# Changing a nanobody's interface with a ChsH2 OB-fold protein

The target is a ChsH2 C-terminal OB-fold domain-containing protein from Alphaproteobacteria.

Target sequence: MPTSPAPPIDSEIIVEIGGKIALAASREIASGRIVFPPKIAADARYEHVVLPSEGRLWSWTVQRFRPKSPPYAGSDTFEPYAVGYVELDGALILETRLTDVAFDALHLGMPMRLVPLSFELAGGERRTTFAFAPMEGSAT

Starting nanobody, numbered sequentially along the chain: QVQLQESGGGLVQAGGSLRLSCAASGSSVSEFLVTWYRQAPGKQREWVATMRGDGRVSYASSVEGRFTLSRDNAKNTVYLQMNSLKPEDTAVYYCNLQDPGASYWGQGTQVTVSS

Folding the sequences together gives this model.
């Protein structure tokens, strides 16, 4: 049986468009300023927008040790992960997990694409969040 | 190339109803975030309603309960049903289709609500 994608961890942030995930945001109509995560109030001064799904790596860090403070809600075994800032042209610089790339292969300006990232909550329920991965061809 | 044509605007008395249509060509409306906006003369464009890819709809608080956004994929058309219209709803109404790579607009349709 093909696996259905796990529901998004936040359906206001992660939306489906054309069978793929995309990120929702808000744009202040007067200024064009993009706000992420989206505004929760139904305010006519803000519009719903879809962020670009491709960008360039601006900076990153690698979390190599279990955070001391709760709430780290992952599995009992800690695995290192990378967090990056990805510049989405015409929108903003987005803080995001990075995936599908070796840590020592990361570099400034690296082309990145939005991907779904599946994970399991402590009770066994699966959820989908988002991450950015290298564009095909850029990881070689 | 995606093209949009709005229609269904007109003159109506306060308390009346209109149904706006946004017909698309060049791609399916189901592949986009679909939004209606309106702009009254001398005012800034304001967001009215948005349909997400899964069919979930959000409304501006000024129209919630009076306006209904729907989609007919067979006709490749999005509808805005506007009930209990008020003079404050007078504006040019625009349909917008977005995906991560592009944004497409129609030319607008005029709605005028007389008191």
């Amino acid at each position: 049986m093909p696996t259905s994608p796990a529901p998004p961890i936040d359906s206001e942030i992660i939306v489906e468009i054309g069978g793929k995930i995309a990120l929702a945001a808000s744009r202040e109509i007067a200024s064009g300023r993009i706000v992420f995560p989206p505004k929760i109030a139904a305010d006519a001064r803000y519009e719903h927008v879809v962020l670009p799904s491709e960008g360039r790596l601006w900076s990153w860090t690698v979390q190599r040790f279990r955070p001391k403070s709760p709430p780290y809600a992952g599995s009992d075994t800690f695995e290192p992960y990378a967090v990056g800032y990805v510049e989405l042209d015409g929108a903003l610089i987005l803080e995001t997990r990075l995936t599908d790339v070796a840590f020592d292969a990361l570099h400034l300006g690296m082309p990145m694409r939005l991907v779904p990232l599946s994970f399991e909550l402590a009770g066994g329920e699966r959820r989908t969040t988002f991450a950015f991965a290298p564009m095909e061809g850029s990881a070689t | 190339q995606v093209q949009l044509q709005e229609s269904g605007g007109g003159l109506v008395q306060a308390g009346g109803s209109l149904r706006l249509s946004c017909a698309a060509s060049g791609s399916s409306v189901s592949e986009f975030l679909v939004t209606w906006y309106r702009q009254a003369p001398g005012k800034q464009r304001e967001w009215v309603a948005t349909m997400r890819g899964d069919g979930r709809v959000s409304y501006a608080s000024s129209v919630e309960g009076r306006f209904t956004l729907s989609r007919d994929n067979a006709k490749n058309t999005v509808y805005l049903q506007m009930n209990s219209l008020k003079p404050e709803d007078t504006a040019v109404y625009y349909c917008n289709l977005q995906d991560p790579g592009a944004s497409y607009w129609g030319q607008g349709t005029q709605v005028t609500v007389s008191s």

All structures and effects on binding described here are predicted by a model, and none is an experimental result.

## E31D and R52Y

The first mutant changes binder E31 in CDR1, which rests against target G18, and binder R52 in CDR2, which forms a salt bridge with target E12. It ranks higher than the starting design and becomes the parent, the design on which further changes are made.

D31 still lies against G18, while Y52 trades the salt bridge for contact with target V15 and a hydrogen bond to target H48. Tyrosine may suit this spot by offering both a nonpolar ring and a hydroxyl, although neither change can take the credit alone.

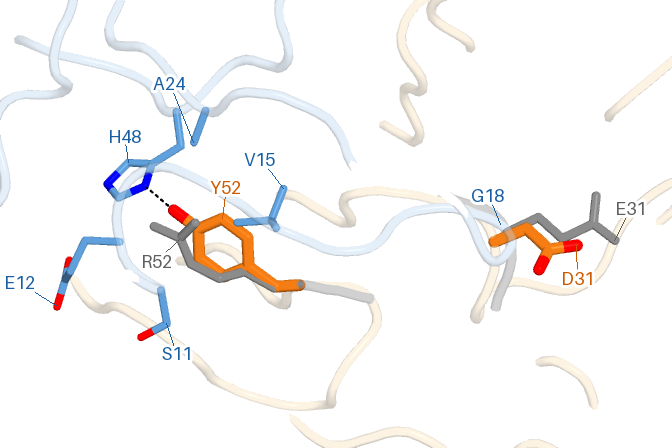
R52Y and E31D, with old side chains in gray, new ones in orange and target residues, including E12, V15, G18 and H48, in blue. Throughout, dashed lines are the polar contacts of just the one model drawn; the discussion ignores those that don't recur across predictions.

## Y52H and Q98F

Binder Y52 touches target V15 and H48. Binder Q98, in CDR3, hydrogen-bonds to the backbone of target H48 and V50 and lies against V49 and V50. With histidine and phenylalanine in their places, the nanobody is far less likely to bind, by the model, and the parent stays.

No reliable bound structure emerges. Phenylalanine cannot make glutamine's hydrogen bonds and histidine has less reach than tyrosine, so either could contribute.

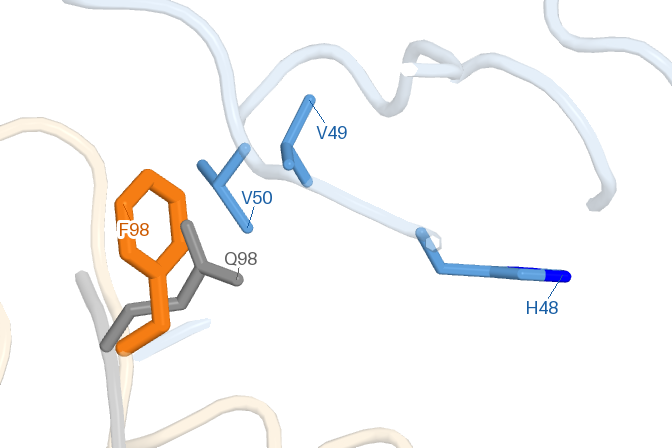
Q98F laid onto the parent's pose, beside target H48, V49 and V50.

## P100A

Binder P100 in CDR3 sits against target V50, P52 and S53. Changing it to alanine is predicted to be harmful, so proline is kept.

A100 only grazes the target from V50 to S53. Proline's ring probably supplies more nonpolar contact, and it may also hold the loop in shape.

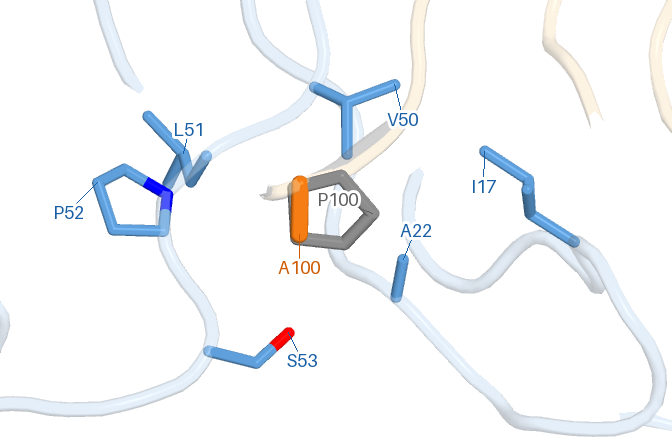
P100A with target V50, L51, P52 and S53.

## Y52G and D54E

This mutant removes the side chain of binder Y52, which meets target V15 and H48, and lengthens nearby D54, which only brushes target E16. It ranks lower and is set aside.

G52 hardly reaches the target. E54 lies against target E16 and hydrogen-bonds to its backbone, but brings two negative charges together. Binder L33 also loses contact with target V49, while binder Y37 loses its hydrogen bond to target E47 and binder W47 its contact with that residue. Both the missing ring and the repulsion are plausible causes.

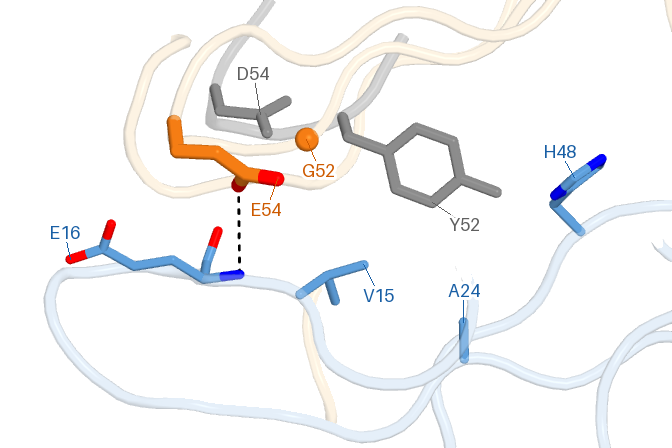
Y52G and D54E with target V15, E16, A24 and H48.

## Q98I

Here isoleucine replaces binder Q98, whose amide bonds to the backbone of target H48 and V50. The change is predicted to be very harmful, and glutamine stays.

The model cannot place this mutant with confidence. Isoleucine might seem a match for target V49 and V50, but its side chain offers nothing to the polar backbone, which likely matters more.

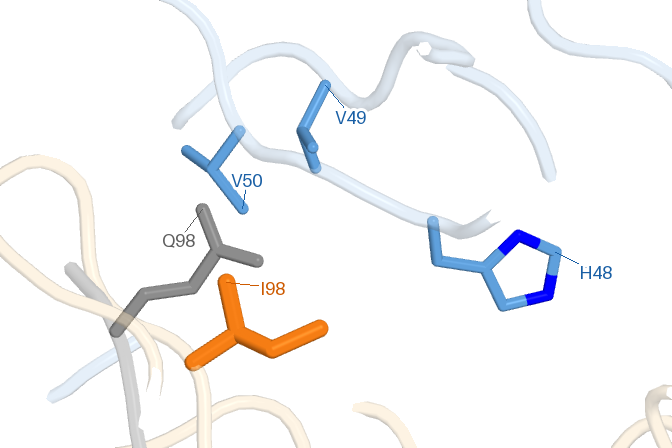
Q98I with target H48, V49 and V50.

## F32V

Binder F32 in CDR1 makes only glancing contact with target I17. With valine there, the mutant ranks far lower and is dropped.

It has no dependable pose, and so slight an original contact does not explain the result. The ring may support the shape of CDR1 from within the nanobody.

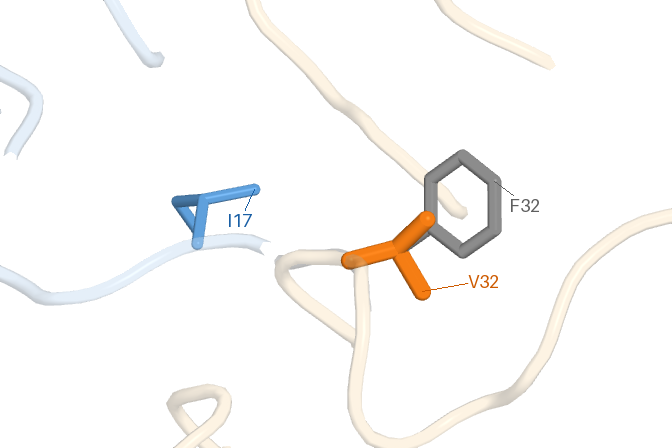
F32V with target I17.

## G53R

Binder G53 in CDR2, which just brushes target E16, becomes arginine. By the model, this mutant is much less likely to bind, so the parent is unchanged.

No convincing complex is found. A long, positively charged side chain may be hard to accommodate so near the target's strand, even with an acidic residue close by.

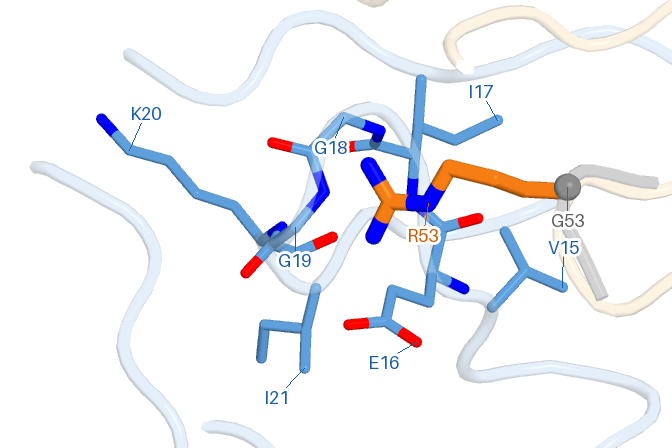
G53R laid onto the parent's pose, with target residues V15 through I21.

## L33T

Binder L33 in CDR1 nestles against target I17, H48, V49 and V50. Threonine at this position ranks far lower, and leucine is retained.

The mutant's placement is uncertain. Threonine is shorter and more polar, so it probably covers this largely nonpolar patch poorly.

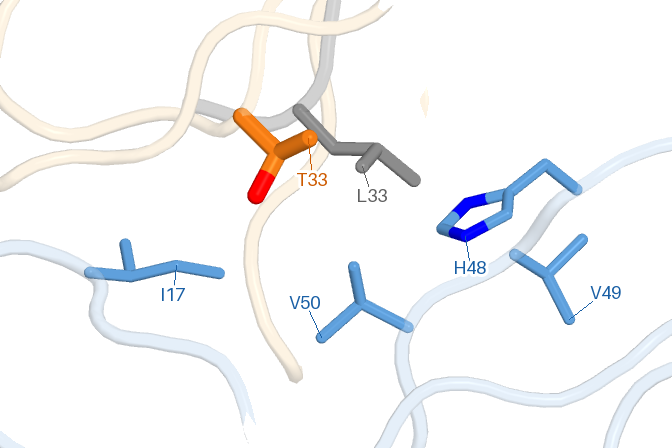
L33T with target I17, H48, V49 and V50.

## Q98L

Leucine, close to glutamine in size, replaces binder Q98 where it meets target H48, V49 and V50. The model predicts a very harmful effect, and the change is discarded.

Again there is no trustworthy pose. Since leucine and isoleucine fare alike despite their different branching, the lost hydrogen bonds to the target backbone are the likeliest cause.

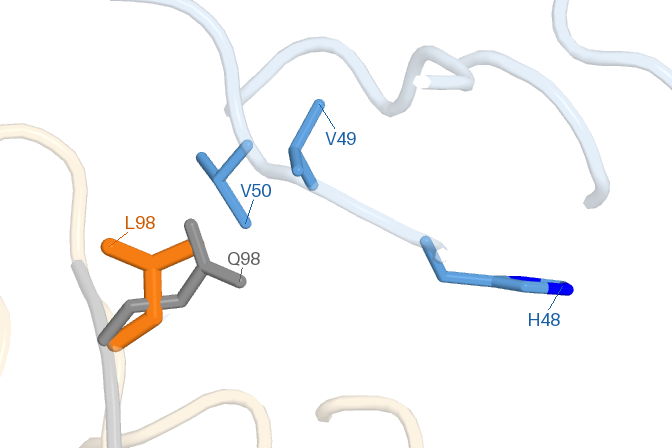
Q98L laid onto the parent's pose, near target H48, V49 and V50.

## L33R and R56D

Binder L33 covers target I17 and H48 through V50. Binder R56, in CDR2, hydrogen-bonds to the backbone of target S11 and forms a salt bridge with target E12. Changing them to arginine and aspartate makes binding far less likely in the model, and neither change is kept.

The model settles on no clear arrangement. One change would put a charge on a nonpolar patch and the other an acid near E12, but their effects cannot be separated.

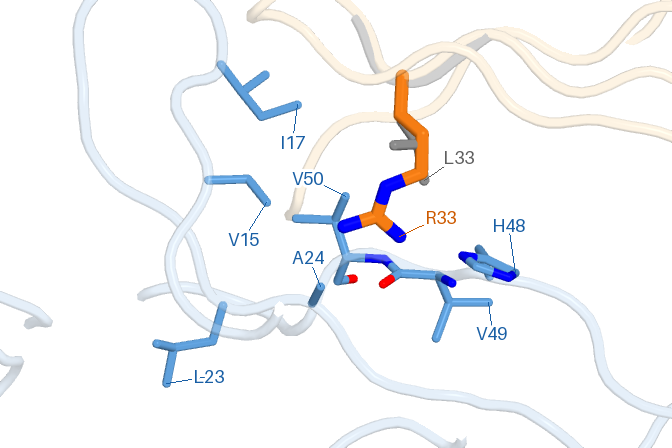
L33R laid onto the parent's pose, with target residues including I17, H48, V49 and V50.

## D31S and Y52K

Serine replaces binder D31, which rests on target G18, and lysine replaces binder Y52, which engages target V15 and H48. The pair ranks lower, so the parent stands.

S31 only skims target I17 and G18, while K52 forms a salt bridge with target E12, as the original arginine did. This again suggests that the salt bridge is worth less than tyrosine's contacts, though position 31 may share responsibility.

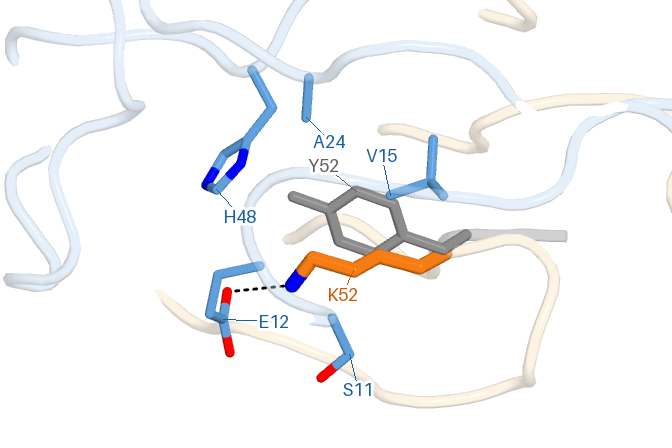
Y52K with target S11, E12, V15, A24 and H48.

## G53T

Binder G53, with its faint contact to target E16, now becomes threonine. This mutant ranks far higher and is the new parent.

T53 hydrogen-bonds to the backbone of target E16 and lies against E16 and I17, and binder P100 also gains contact with I17. Threonine's hydroxyl and methyl groups seem to use space that glycine leaves empty and arginine would overfill. One unfavorable substitution therefore need not rule out a position.

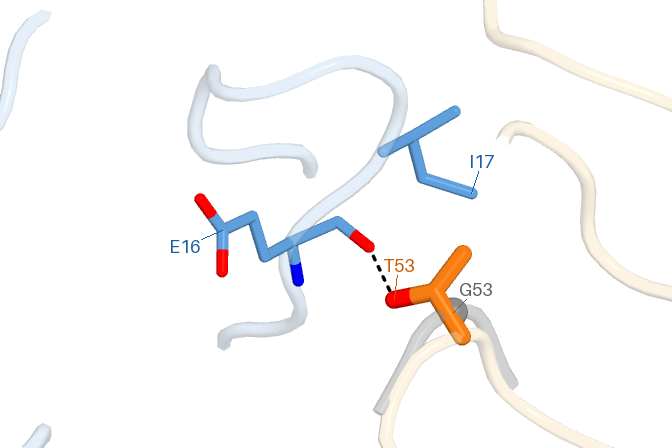
G53T with target E16 and I17.

## R56N

In this parent, binder R56 hydrogen-bonds to the backbone of target S11. Asparagine in its place is predicted to be harmful and is not carried forward.

N56 makes no lasting contact with the target, and binder T53 no longer rests against target E16. Asparagine can donate hydrogen bonds but is probably too short to reach S11.

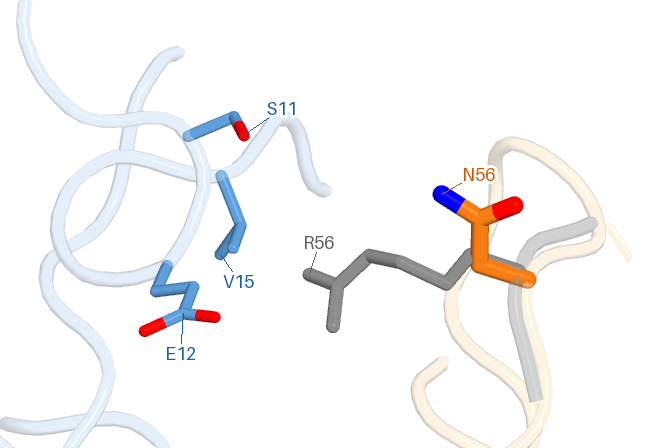
R56N with target S11, E12 and V15.

## S58Y

Binder S58 in CDR2 scarcely reaches target H48. With tyrosine there, the nanobody is more likely to bind, by the model, and this mutant becomes the parent.

Y58 lies against target I40 and H48, suggesting that the ring spans a gap serine cannot. Two shifts elsewhere may also help: binder D31 gains a hydrogen bond between its backbone and that of target G18, and binder R45 is no longer close to the like charge of target R27.

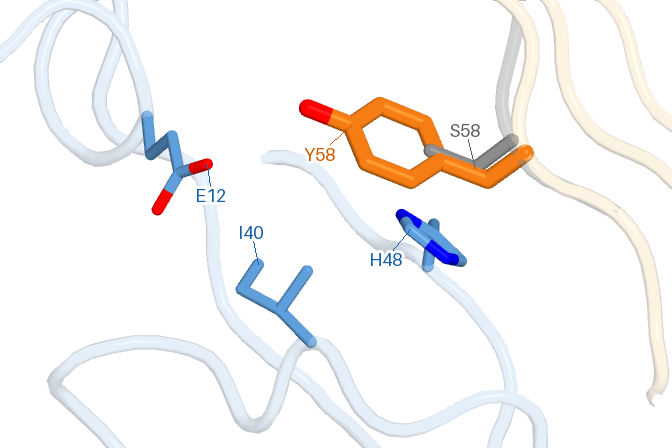
S58Y with target E12, I40 and H48.

## D99Q

Binder D99 in CDR3 lightly brushes target I17 and V50. Changing it to glutamine is predicted to be harmless but brings no clear gain, so aspartate stays.

Q99 makes the same marginal contacts, which suggests that neither side chain contributes much to the interface.

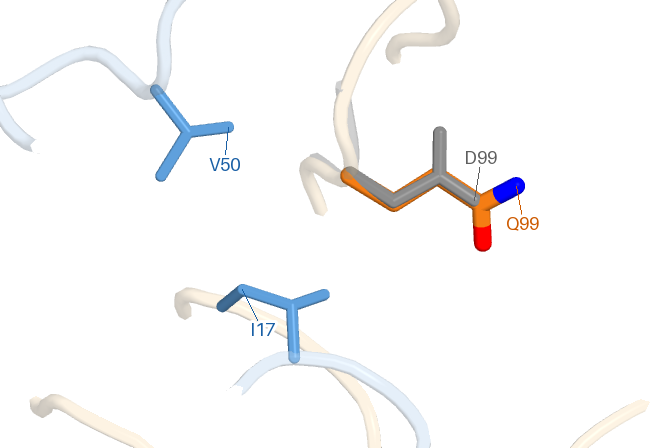
D99Q with target I17 and V50.

## T50Y

Binder T50 in CDR2 sits against target H48. The tyrosine mutant ranks far lower, and threonine is kept.

Y50 still touches H48, and new hydrogen bonds join binder W47 to the backbone of target Y46 and binder Y58 to target E12. However, W47 loses its backbone hydrogen bond with target A44 and its contact with target D43. Binder E46 also leaves A44, and binder R45 again approaches target R27. The larger ring appears to push the framework off its seat on the target.

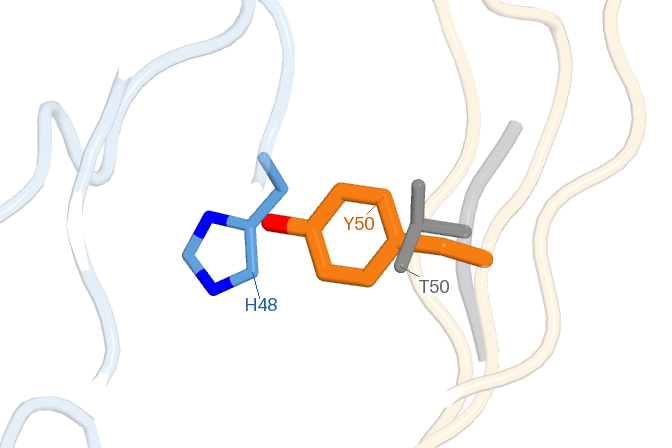
T50Y with target H48.

## The design with E31D, R52Y, G53T and S58Y

The best design carries these four changes. It ranks far higher than the starting nanobody, and its interface is predicted with confidence.

Final sequence: QVQLQESGGGLVQAGGSLRLSCAASGSSVSDFLVTWYRQAPGKQREWVATMYTDGRVYYASSVEGRFTLSRDNAKNTVYLQMNSLKPEDTAVYYCNLQDPGASYWGQGTQVTVSS

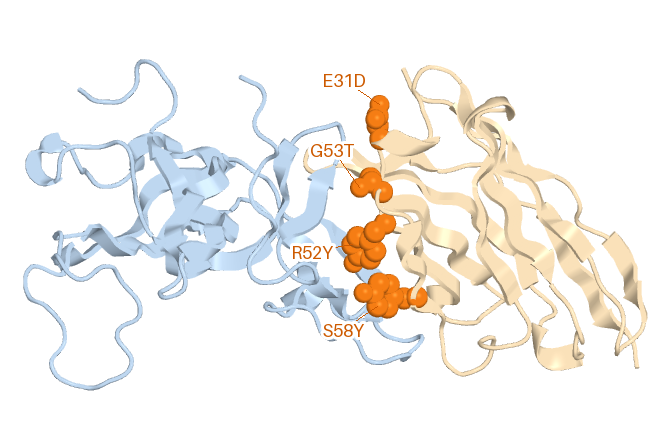
The whole final complex, with the target in pale blue, the binder in pale orange and the side chains changed by E31D, R52Y, G53T and S58Y as orange spheres.

## What this target wants from a binder

The predictions favor a binder that meets both the side chains and the backbone of the target strand from E47 to V50. On the binder, that means a hydrogen-bonding glutamine at 98, a nonpolar leucine at 33 and a compact residue at 50, with tyrosines at 52 and 58 against target H48.

Along target V15 to G18, they favor a small side chain at binder position 53 that can bond to the backbone, as threonine does. Binder D31 also touches this stretch, though its own contribution is not isolated. Binder P100 adds nonpolar contact, and the long R56 reaches target S11. The framework carries part of the interface too: binder Y37 and R45 engage target E47, and binder W47 lies along the target loop from A42 to A44.

The changes to avoid, by the model, are hydrophobic replacements for binder Q98, a small polar residue at 33, bulky residues at 50 or 53, and smaller side chains in place of F32, R56 or P100.